# Minibinder design against a Tsukamurella Mce-associated membrane protein

The starting design is a 67-residue minibinder with three helices. Its second helix lies along a helical stretch of the target and reaches the neighboring strands, with the first and third helices touching on either side. The target is an Mce-associated membrane protein from Tsukamurella, possibly just one domain of it. All structures and binding effects here are model predictions, and experiments might show something different.

Target sequence: MSRTAIVLTAAATAAVALGSAAPAIADPGDAQTVRRIACEQYAVGASTFDYRDLRSWQQRLKQGVSPELSAKYDHTVGAMNQVLQPLQWVSTGRFAGAETQDLGNGVWRAKCFINVHATNTQAPQGRTTTTQYVITLDKNRGWLITDVGGDPAGQ

Starting design: QTRLEVFRALSKDDLAFVRTLHARIRAQPLEMYGLPPENPESEDPGEREVMEVVESITRDLDEAERQ

This is the structural model for those sequences.
């Protein structure tokens, strides 16, 4: 009985970069990604503005957000100007901390703590205060921010 | 178009969104001047002027919500 030995080369399964997401499965580093996108980048930027150039700030708020949230910023731009311009505010945000939560199905929540240094004509030296944001992200939509909220003063 | 008219033109959800921004802005002068939220009045006339503007915005938000 002659047996031909067939040498099977174990082909390493090529990892195919799939275009479809693996929803609901948290990967290592997801919490760090959420912290970086929501808190270190977005919430810092949202806390950083100059009343003399609110247009740049408003365009920045629309970066990396869902179409629905982008439309909400568009709808509210006039009202935001009415809140910010009378105070003649200049504000700079710095990351102070984050608490992240996996809500399941690729949805994440970040509570961002931002140190805000603000000045105006009545307080030119300024003062640093802490505010918070509650930001929702969707991993299945490329980590788009879908909601921005938070209660900075317990109101 | 007045501030109140701008607020009244918003949907209820959009008005609530603007109130969140205002709450952050209102908290900053209180912290900056060391004023308590329950008694925001300052002895300093300049600080009082800033708080008057902040509170006038609060009144317009409240009025628009009553629509």
């Amino acid at each position: 009985m002659s047996r031909t030995a067939i040498v099977l080369t174990a082909a390493a399964t090529a990892a195919v970069a799939l275009g479809s997401a693996a929803p609901a499965i948290a990967d290592p580093g997801d919490a760090q990604t959420v912290r970086r996108i929501a808190c270190e980048q977005y919430a810092v930027g949202a806390s950083t503005f100059d009343y003399r150039d609110l247009r740049s700030w408003q365009q920045r708020l629309k970066q990396g957000v869902s179409p629905e949230l982008s439309a909400k910023y568009d709808h509210t731009v006039g009202a935001m100007n009415q809140v910010l311009q009378p105070l003649q505010w200049v504000s700079t945000g710095r990351f102070a901390g984050a608490e992240t939560q996996d809500l399941g199905n690729g949805v994440w929540r970040a509570k961002c703590f931002i140190n805000v240094h603000a000045t105006n004509t009545q307080a030119p030296q300024g003062r640093t205060t802490t505010t918070q944001y509650v930001i929702t992200l969707d991993k299945n939509r490329g980590w788009l921010i879908t909601d921005v909220g938070g209660d900075p003063a317990g109101q | 178009q007045t501030r109140l008219e701008v607020f009244r033109a918003l949907s209820k959800d959009d008005l609530a969104f603007v109130r969140t921004l205002h709450a952050r802005i209102r908290a900053q002068p209180l912290e900056m001047y060391g004023l308590p939220p329950e008694n925001p009045e300052s002895e300093d006339p300049g600080e009082r002027e800033v708080m008057e503007v902040v509170e006038s915005i609060t009144r317009d938000l409240d009025e628009a919500e009553r629509q």

On the binder's second helix, Phe17, Val18, Leu21 and Ile25 cover a largely nonpolar target surface that includes Tyr73, Thr76, Ala79, Met80, Val83 and Leu84. At one end of this row, binder Asp14 forms a salt bridge with target Lys72. Toward the other, binder Arg24 hydrogen bonds to the target backbone at Gln132 and Gly149, while binder Gln28, Pro29 and Met32 gather around target Trp89. The first helix meets target Ala79 and Gln82, and the third meets Val83, Pro86, Leu87 and Gln122.

Variant 1. Replacing binder Leu10 with Ala is predicted to be deleterious relative to the starting design. Leu10, in the loop after the first helix, only grazes target His75, Thr76 and Ala79, and Ala makes no lasting contact. Elsewhere, binder Phe7 gains target Gln82, but the binder loses its salt bridge to Lys72 and its packing against Leu69 and Trp89. With so little direct contact at stake, any effect may be indirect. Leu10 stays.

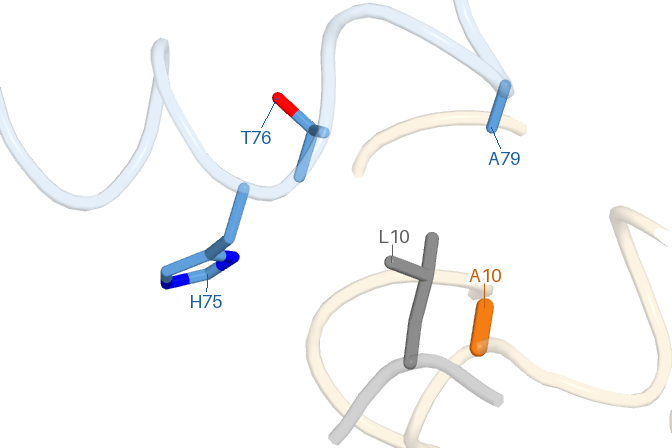
Binder Leu10 to Ala beside target His75, Thr76 and Ala79, with the old side chain in gray, the new one in orange and target residues in blue. Throughout, dashed lines are the polar contacts of just the one model drawn; only those that persist from model to model count as bonds in the text.

Variant 2. Binder Val6 to Leu together with Val53 to Tyr is strongly disfavored by the calculation. In the starting design, Val6 on the first helix rests against target Ala79, and Val53 on the third against Pro86 and Leu87. The variant cannot be placed reliably on the target, so its contacts are unknown. Both side chains grow, which makes crowding plausible, but neither replacement can be singled out. Both are dropped.

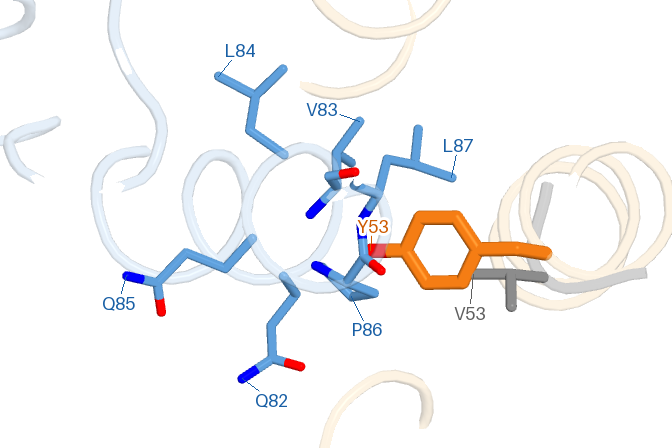
Binder Val53 to Tyr near target Pro86 and Leu87, with the variant laid onto the earlier design's pose.

Variant 3. With binder Arg3 to Gln, the design is much less likely to bind, by the model. Arg3 lies against target Gln82 from the beginning of the first helix, and with Gln there no dependable binding arrangement emerges. The replacement shortens the side chain and removes a positive charge, but this peripheral contact does not explain so large an effect. Arg3 is retained.

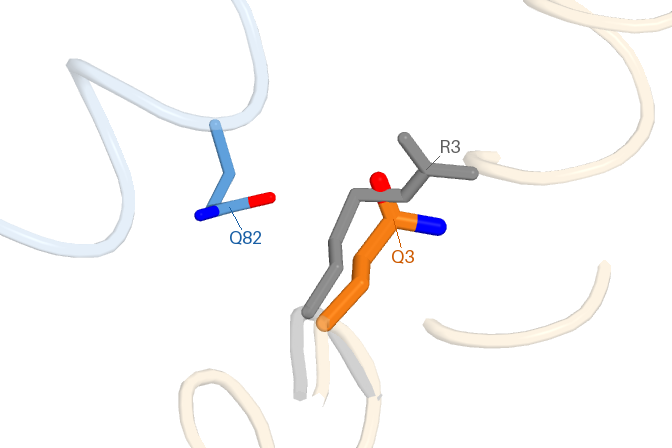
Binder Arg3 to Gln beside target Gln82.

Variant 4. Binder Arg19 to Lys, combined with Leu21 to Phe, is predicted to be beneficial. Both are on the second helix, where position 19 makes no steady target contact with either side chain. Phe21 keeps the leucine's contacts with target Met80, Val83 and Leu84 and also reaches Trp57. Binder Phe7 gains target Gln82, while the hydrogen bonds to target His75 and Gln132 and the contact with Pro152 disappear. An aromatic ring may fill this hydrophobic hollow more fully, although the replacements are not tested separately. The pair is carried forward in the best design so far.

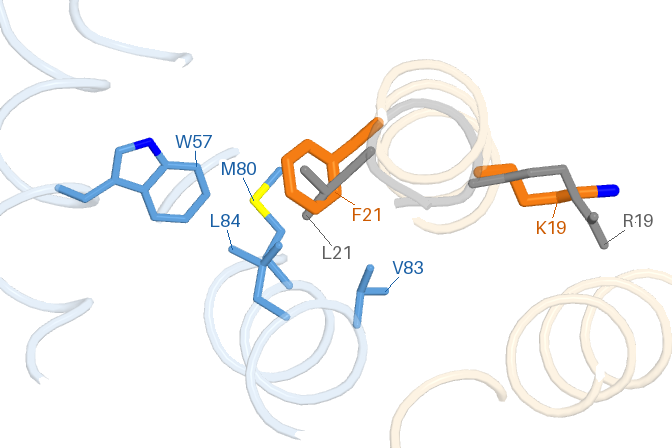
Binder Leu21 to Phe and Arg19 to Lys, with target Trp57, Met80, Val83 and Leu84.

Variant 5. Changing binder Asp14 to Tyr and Phe21 to Tyr gives a design that scores far below the best design so far. Its position on the target is too uncertain to assign contacts. Tyr14 cannot make the salt bridge that Asp14 forms with target Lys72, and it puts a bulky ring beside Thr76. Tyr21 adds a hydroxyl to the ring that sat among target Trp57, Met80, Val83 and Leu84. Either change, or both, could be responsible, and neither is kept.

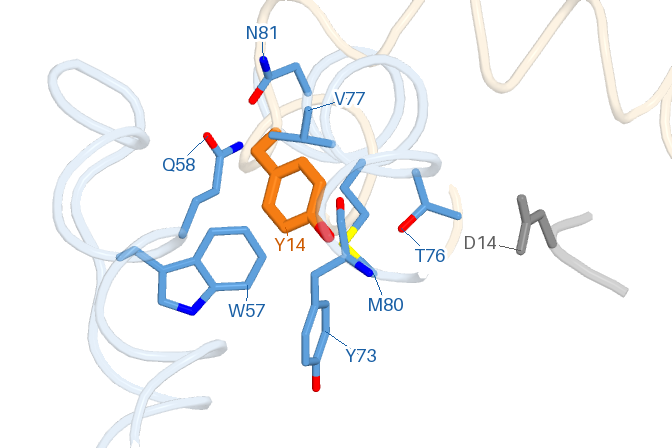
Binder Asp14 to Tyr, with target residues including Tyr73, Thr76 and Met80 and the variant laid onto the earlier design's pose.

Variant 6. The calculation favors binder Glu31 to Arg. Late in the second helix, Glu31 touches target Thr129 and hydrogen bonds through its own backbone to Arg127. Arg31 keeps the Thr129 contact and bonds instead to the backbone of target Thr130. Binder Ala23 and Val50 pick up target Pro152 and Gln122, respectively, while binder Tyr33 leaves target Ala123. Arginine's long reach and hydrogen bond donors probably suit the exposed strand backbone, and a positive charge may sit better near target Asp151. Arg31 joins the best design so far.

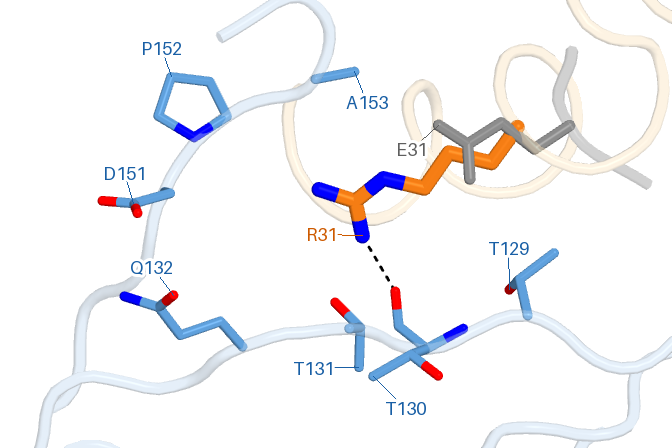
Binder Glu31 to Arg near target Thr129, Thr130 and Asp151, with the old binder laid onto the new pose.

Variant 7. Binder Pro29 to Thr is predicted to be helpful. The proline sits against target Trp89, which Thr29 only brushes, but neighboring residues gain contacts. Binder Ile25 now reaches Trp89, binder Arg24 hydrogen bonds to target Thr131, and binder Tyr33 to target Asn120. Proline restricts the backbone and lacks an amide hydrogen, so removing it may let this part of the second helix settle more comfortably against the target. Thr29 is carried forward.

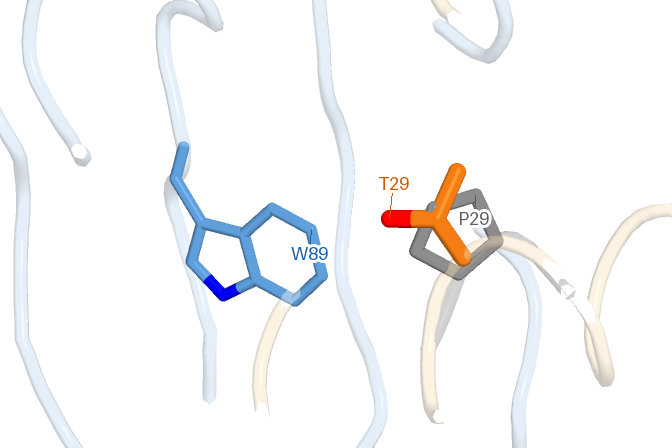
Binder Pro29 to Thr beside target Trp89.

Variant 8. Binder Arg3 to Tyr scores below the best design so far. The ring lies against target Gln82 just as the arginine does, and nothing else changes in the contacts. They therefore leave the decline unexplained, and Arg3 stays.

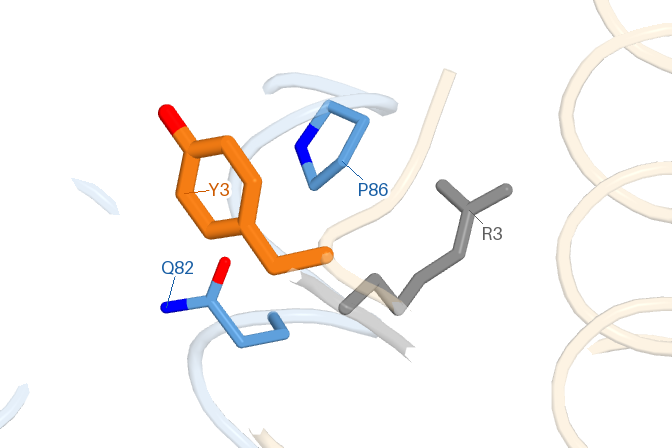
Binder Arg3 to Tyr near target Gln82 and Pro86.

Variant 9. Replacing binder Tyr33 with Thr is predicted to be neutral. At the end of the second helix, Tyr33 hydrogen bonds to target Asn120, whereas the shorter Thr touches Gln122. The bond from binder Arg24 to target Thr131 also goes. This polar target loop seems to accept either contact, and Tyr33 is retained.

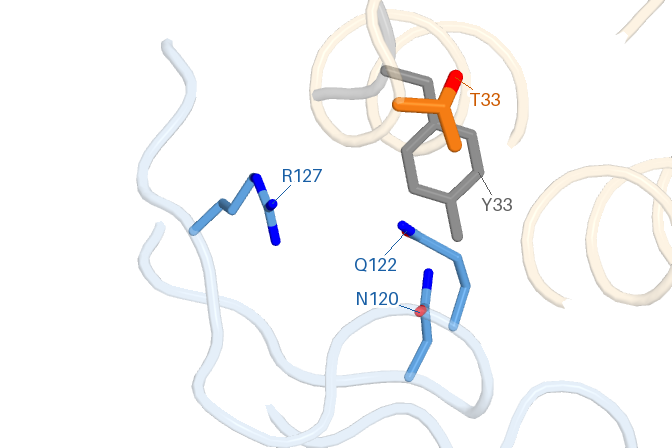
Binder Tyr33 to Thr near target Asn120, Gln122 and Arg127.

Variant 10. Binder Phe7 to Tyr makes the design less likely to bind, by the model. Both rings reach from the first helix to target Ala79 and Gln82. The added hydroxyl finds no hydrogen bond partner on the target and may be costly to shield from water, though the unchanged contacts cannot confirm this. Phe7 stays.

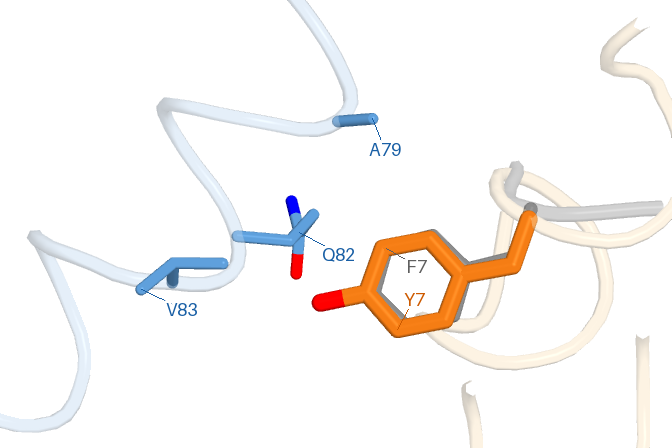
Binder Phe7 to Tyr near target Ala79, Gln82 and Val83.

Variant 11. The calculation neither favors nor disfavors binder Val53 to Leu. Each covers target Pro86 and Leu87, so the site apparently has room for a somewhat larger aliphatic side chain without rewarding it. This does not reveal whether the bulkier Tyr53 was the problem in variant 2. Val53 is kept.

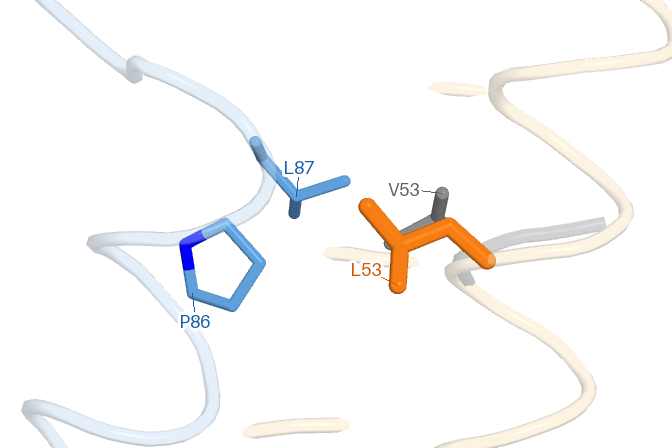
Binder Val53 to Leu against target Pro86 and Leu87.

Variant 12. Binder Phe21 to Lys with Val50 to Ala scores about level with the best design so far. Lys21 keeps target Met80, gives up Trp57, Val83 and Leu84, and hydrogen bonds to the backbone of Val148. On the third helix, Ala50 loses target Gln122 and only skims Asn120. Binder Phe7, Leu10 and Val18 gain packing along the target helix, while binder Phe17 leaves Met80 and the hydrogen bonds to target His75 and Thr131 are lost. Lysine's carbon chain may cover part of the hollow while its charged tip finds a polar partner, with the neighbors making up the rest. Neither replacement is adopted.

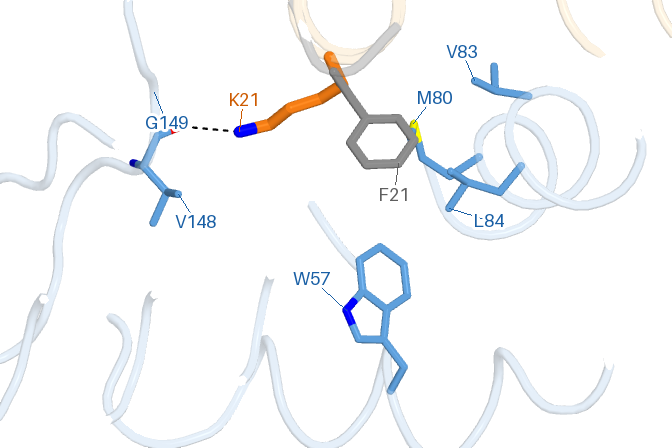
Binder Phe21 to Lys among target Trp57, Met80, Val83, Leu84 and Val148.

Variant 13. Binder Leu10 to Gly is predicted to be harmless. The leucine's faint contacts with target His75 and Ala79 vanish. Binder Phe7 gains target Val83, and binder Ala27 and Arg31 engage target Pro152, while binder Asp14 loses its hydrogen bond to target His75 and binder Phe17 loses Leu69 and Met80. Side chain size alone therefore cannot explain variant 1. Glycine may allow a loop shape that alanine does not, though the surrounding design has also changed since then. Leu10 remains.

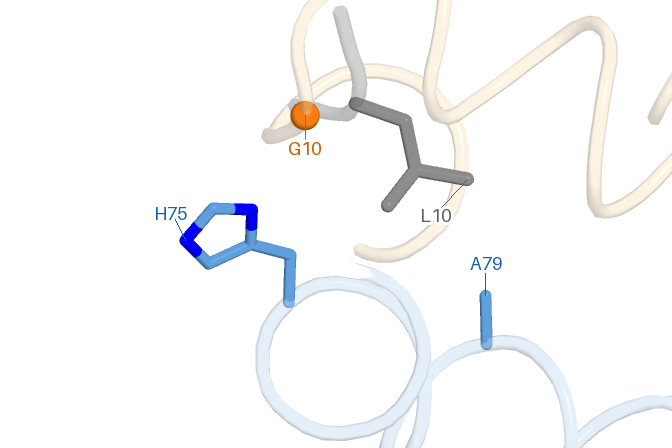
Binder Leu10 to Gly near target His75 and Ala79.

Variant 14. Together, binder Arg3 to Ser and Met32 to Thr are predicted to be neutral. Ser3 hydrogen bonds to target Gln82. Thr32 preserves the contact with target Trp89 and the backbone bond to Arg127, but loses methionine's packing against Arg127 and Thr129. The binder gains other contacts with target Trp89, Gln122 and Ala123, and loses some with His75, Met80 and Thr131. Position 3 thus appears not to require a long or charged side chain, at least in this pairing. The best design so far is unchanged.

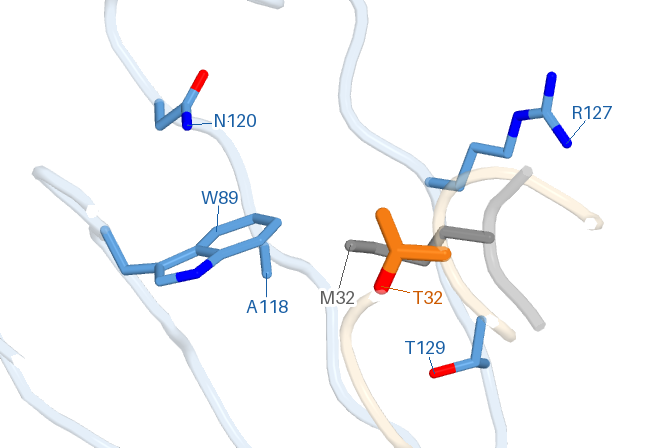
Binder Met32 to Thr near target Trp89, Arg127 and Thr129.

Variant 15. With binder Phe17 to Leu, the design is about as likely to bind as before, by the model. Leu17 still touches target Lys72, Tyr73, Thr76 and Met80 but no longer reaches Leu69, and binder Asp14 loses its salt bridge to Lys72. Hydrophobic coverage seems to matter more here than an aromatic ring, and the salt bridge appears dispensable in this setting. Phe17 is retained.

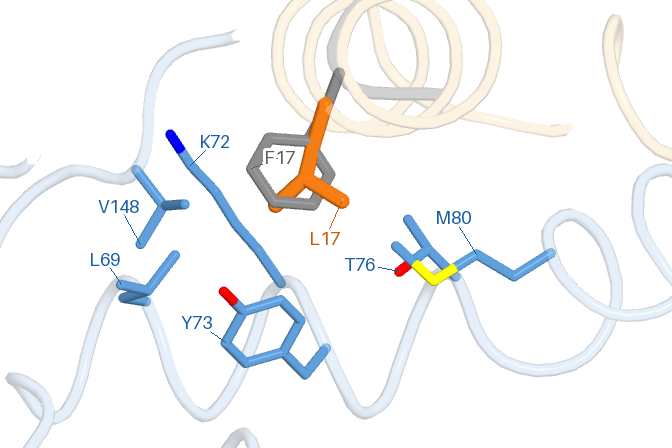
Binder Phe17 to Leu among target Leu69, Lys72, Tyr73, Thr76 and Met80.

Variant 16. Binder Val54 to Ile scores much the same as the best design so far. Both side chains meet target Leu87 from the third helix, while binder Ile25 loses target Val83. The extra carbon reaches no new target residue, which may be why it brings no advantage. Val54 stays.

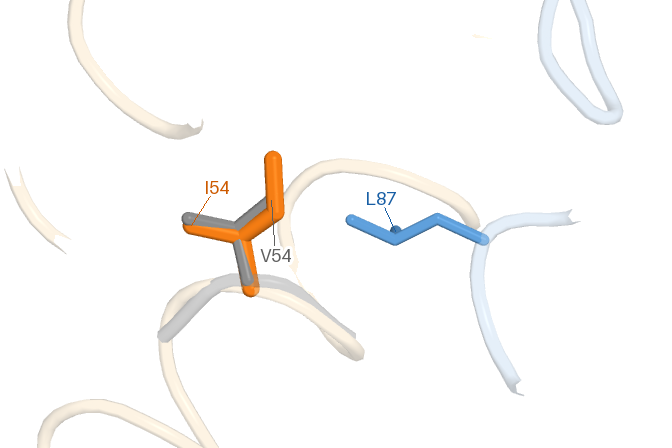
Binder Val54 to Ile against target Leu87.

The best design overall is variant 7, which carries Arg19 to Lys, Leu21 to Phe, Pro29 to Thr and Glu31 to Arg. It is predicted to be far more likely to bind than the starting design, and its interface is modelled with confidence. That model also shows salt bridges from binder Arg31 to target Asp151 and from binder Glu47 to target Arg127.

Final design: QTRLEVFRALSKDDLAFVKTFHARIRAQTLRMYGLPPENPESEDPGEREVMEVVESITRDLDEAERQ

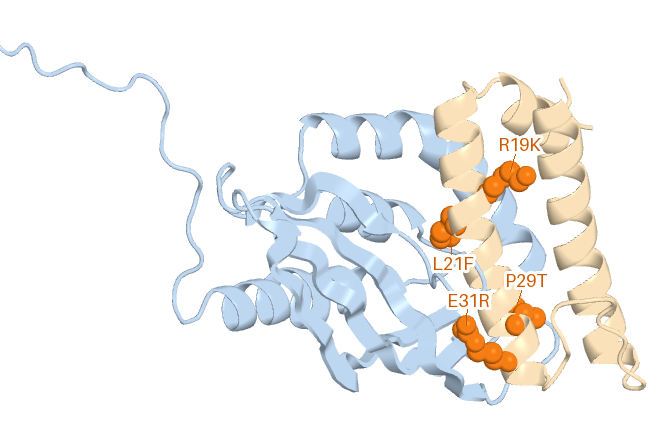
The whole final complex, with the target in pale blue, the binder in pale orange and the side chains that differ from the start as orange spheres.

For this target, the predictions favor a helix that lays hydrophobic side chains from binder positions 17, 18, 21 and 25 across the target surface between Tyr73 and Trp89. Phe or Leu serves at 17. Phe at 21, introduced alongside Lys19, reaches target Trp57, although Lys is tolerated at 21 when paired with Ala50. Toward the target's strands, the favored design uses Arg24 and Arg31 to hydrogen bond to exposed backbone, with Arg preferred over Glu at 31 and Thr over Pro at 29. Binder Asp14 faces target Lys72 at the opposite end, and positions 32 and 33 appear to accept Thr.

On the flanks, the predictions favor Phe at binder position 7 against target Ala79 and Gln82. Aliphatic residues at 53 and 54 cover target Pro86 and Leu87, and Val does as well as the larger ones tried. The replacements to avoid, by the calculation, are Gln or Tyr at 3, Tyr at 7, Ala at 10, and the pairs Leu6 with Tyr53 and Tyr14 with Tyr21.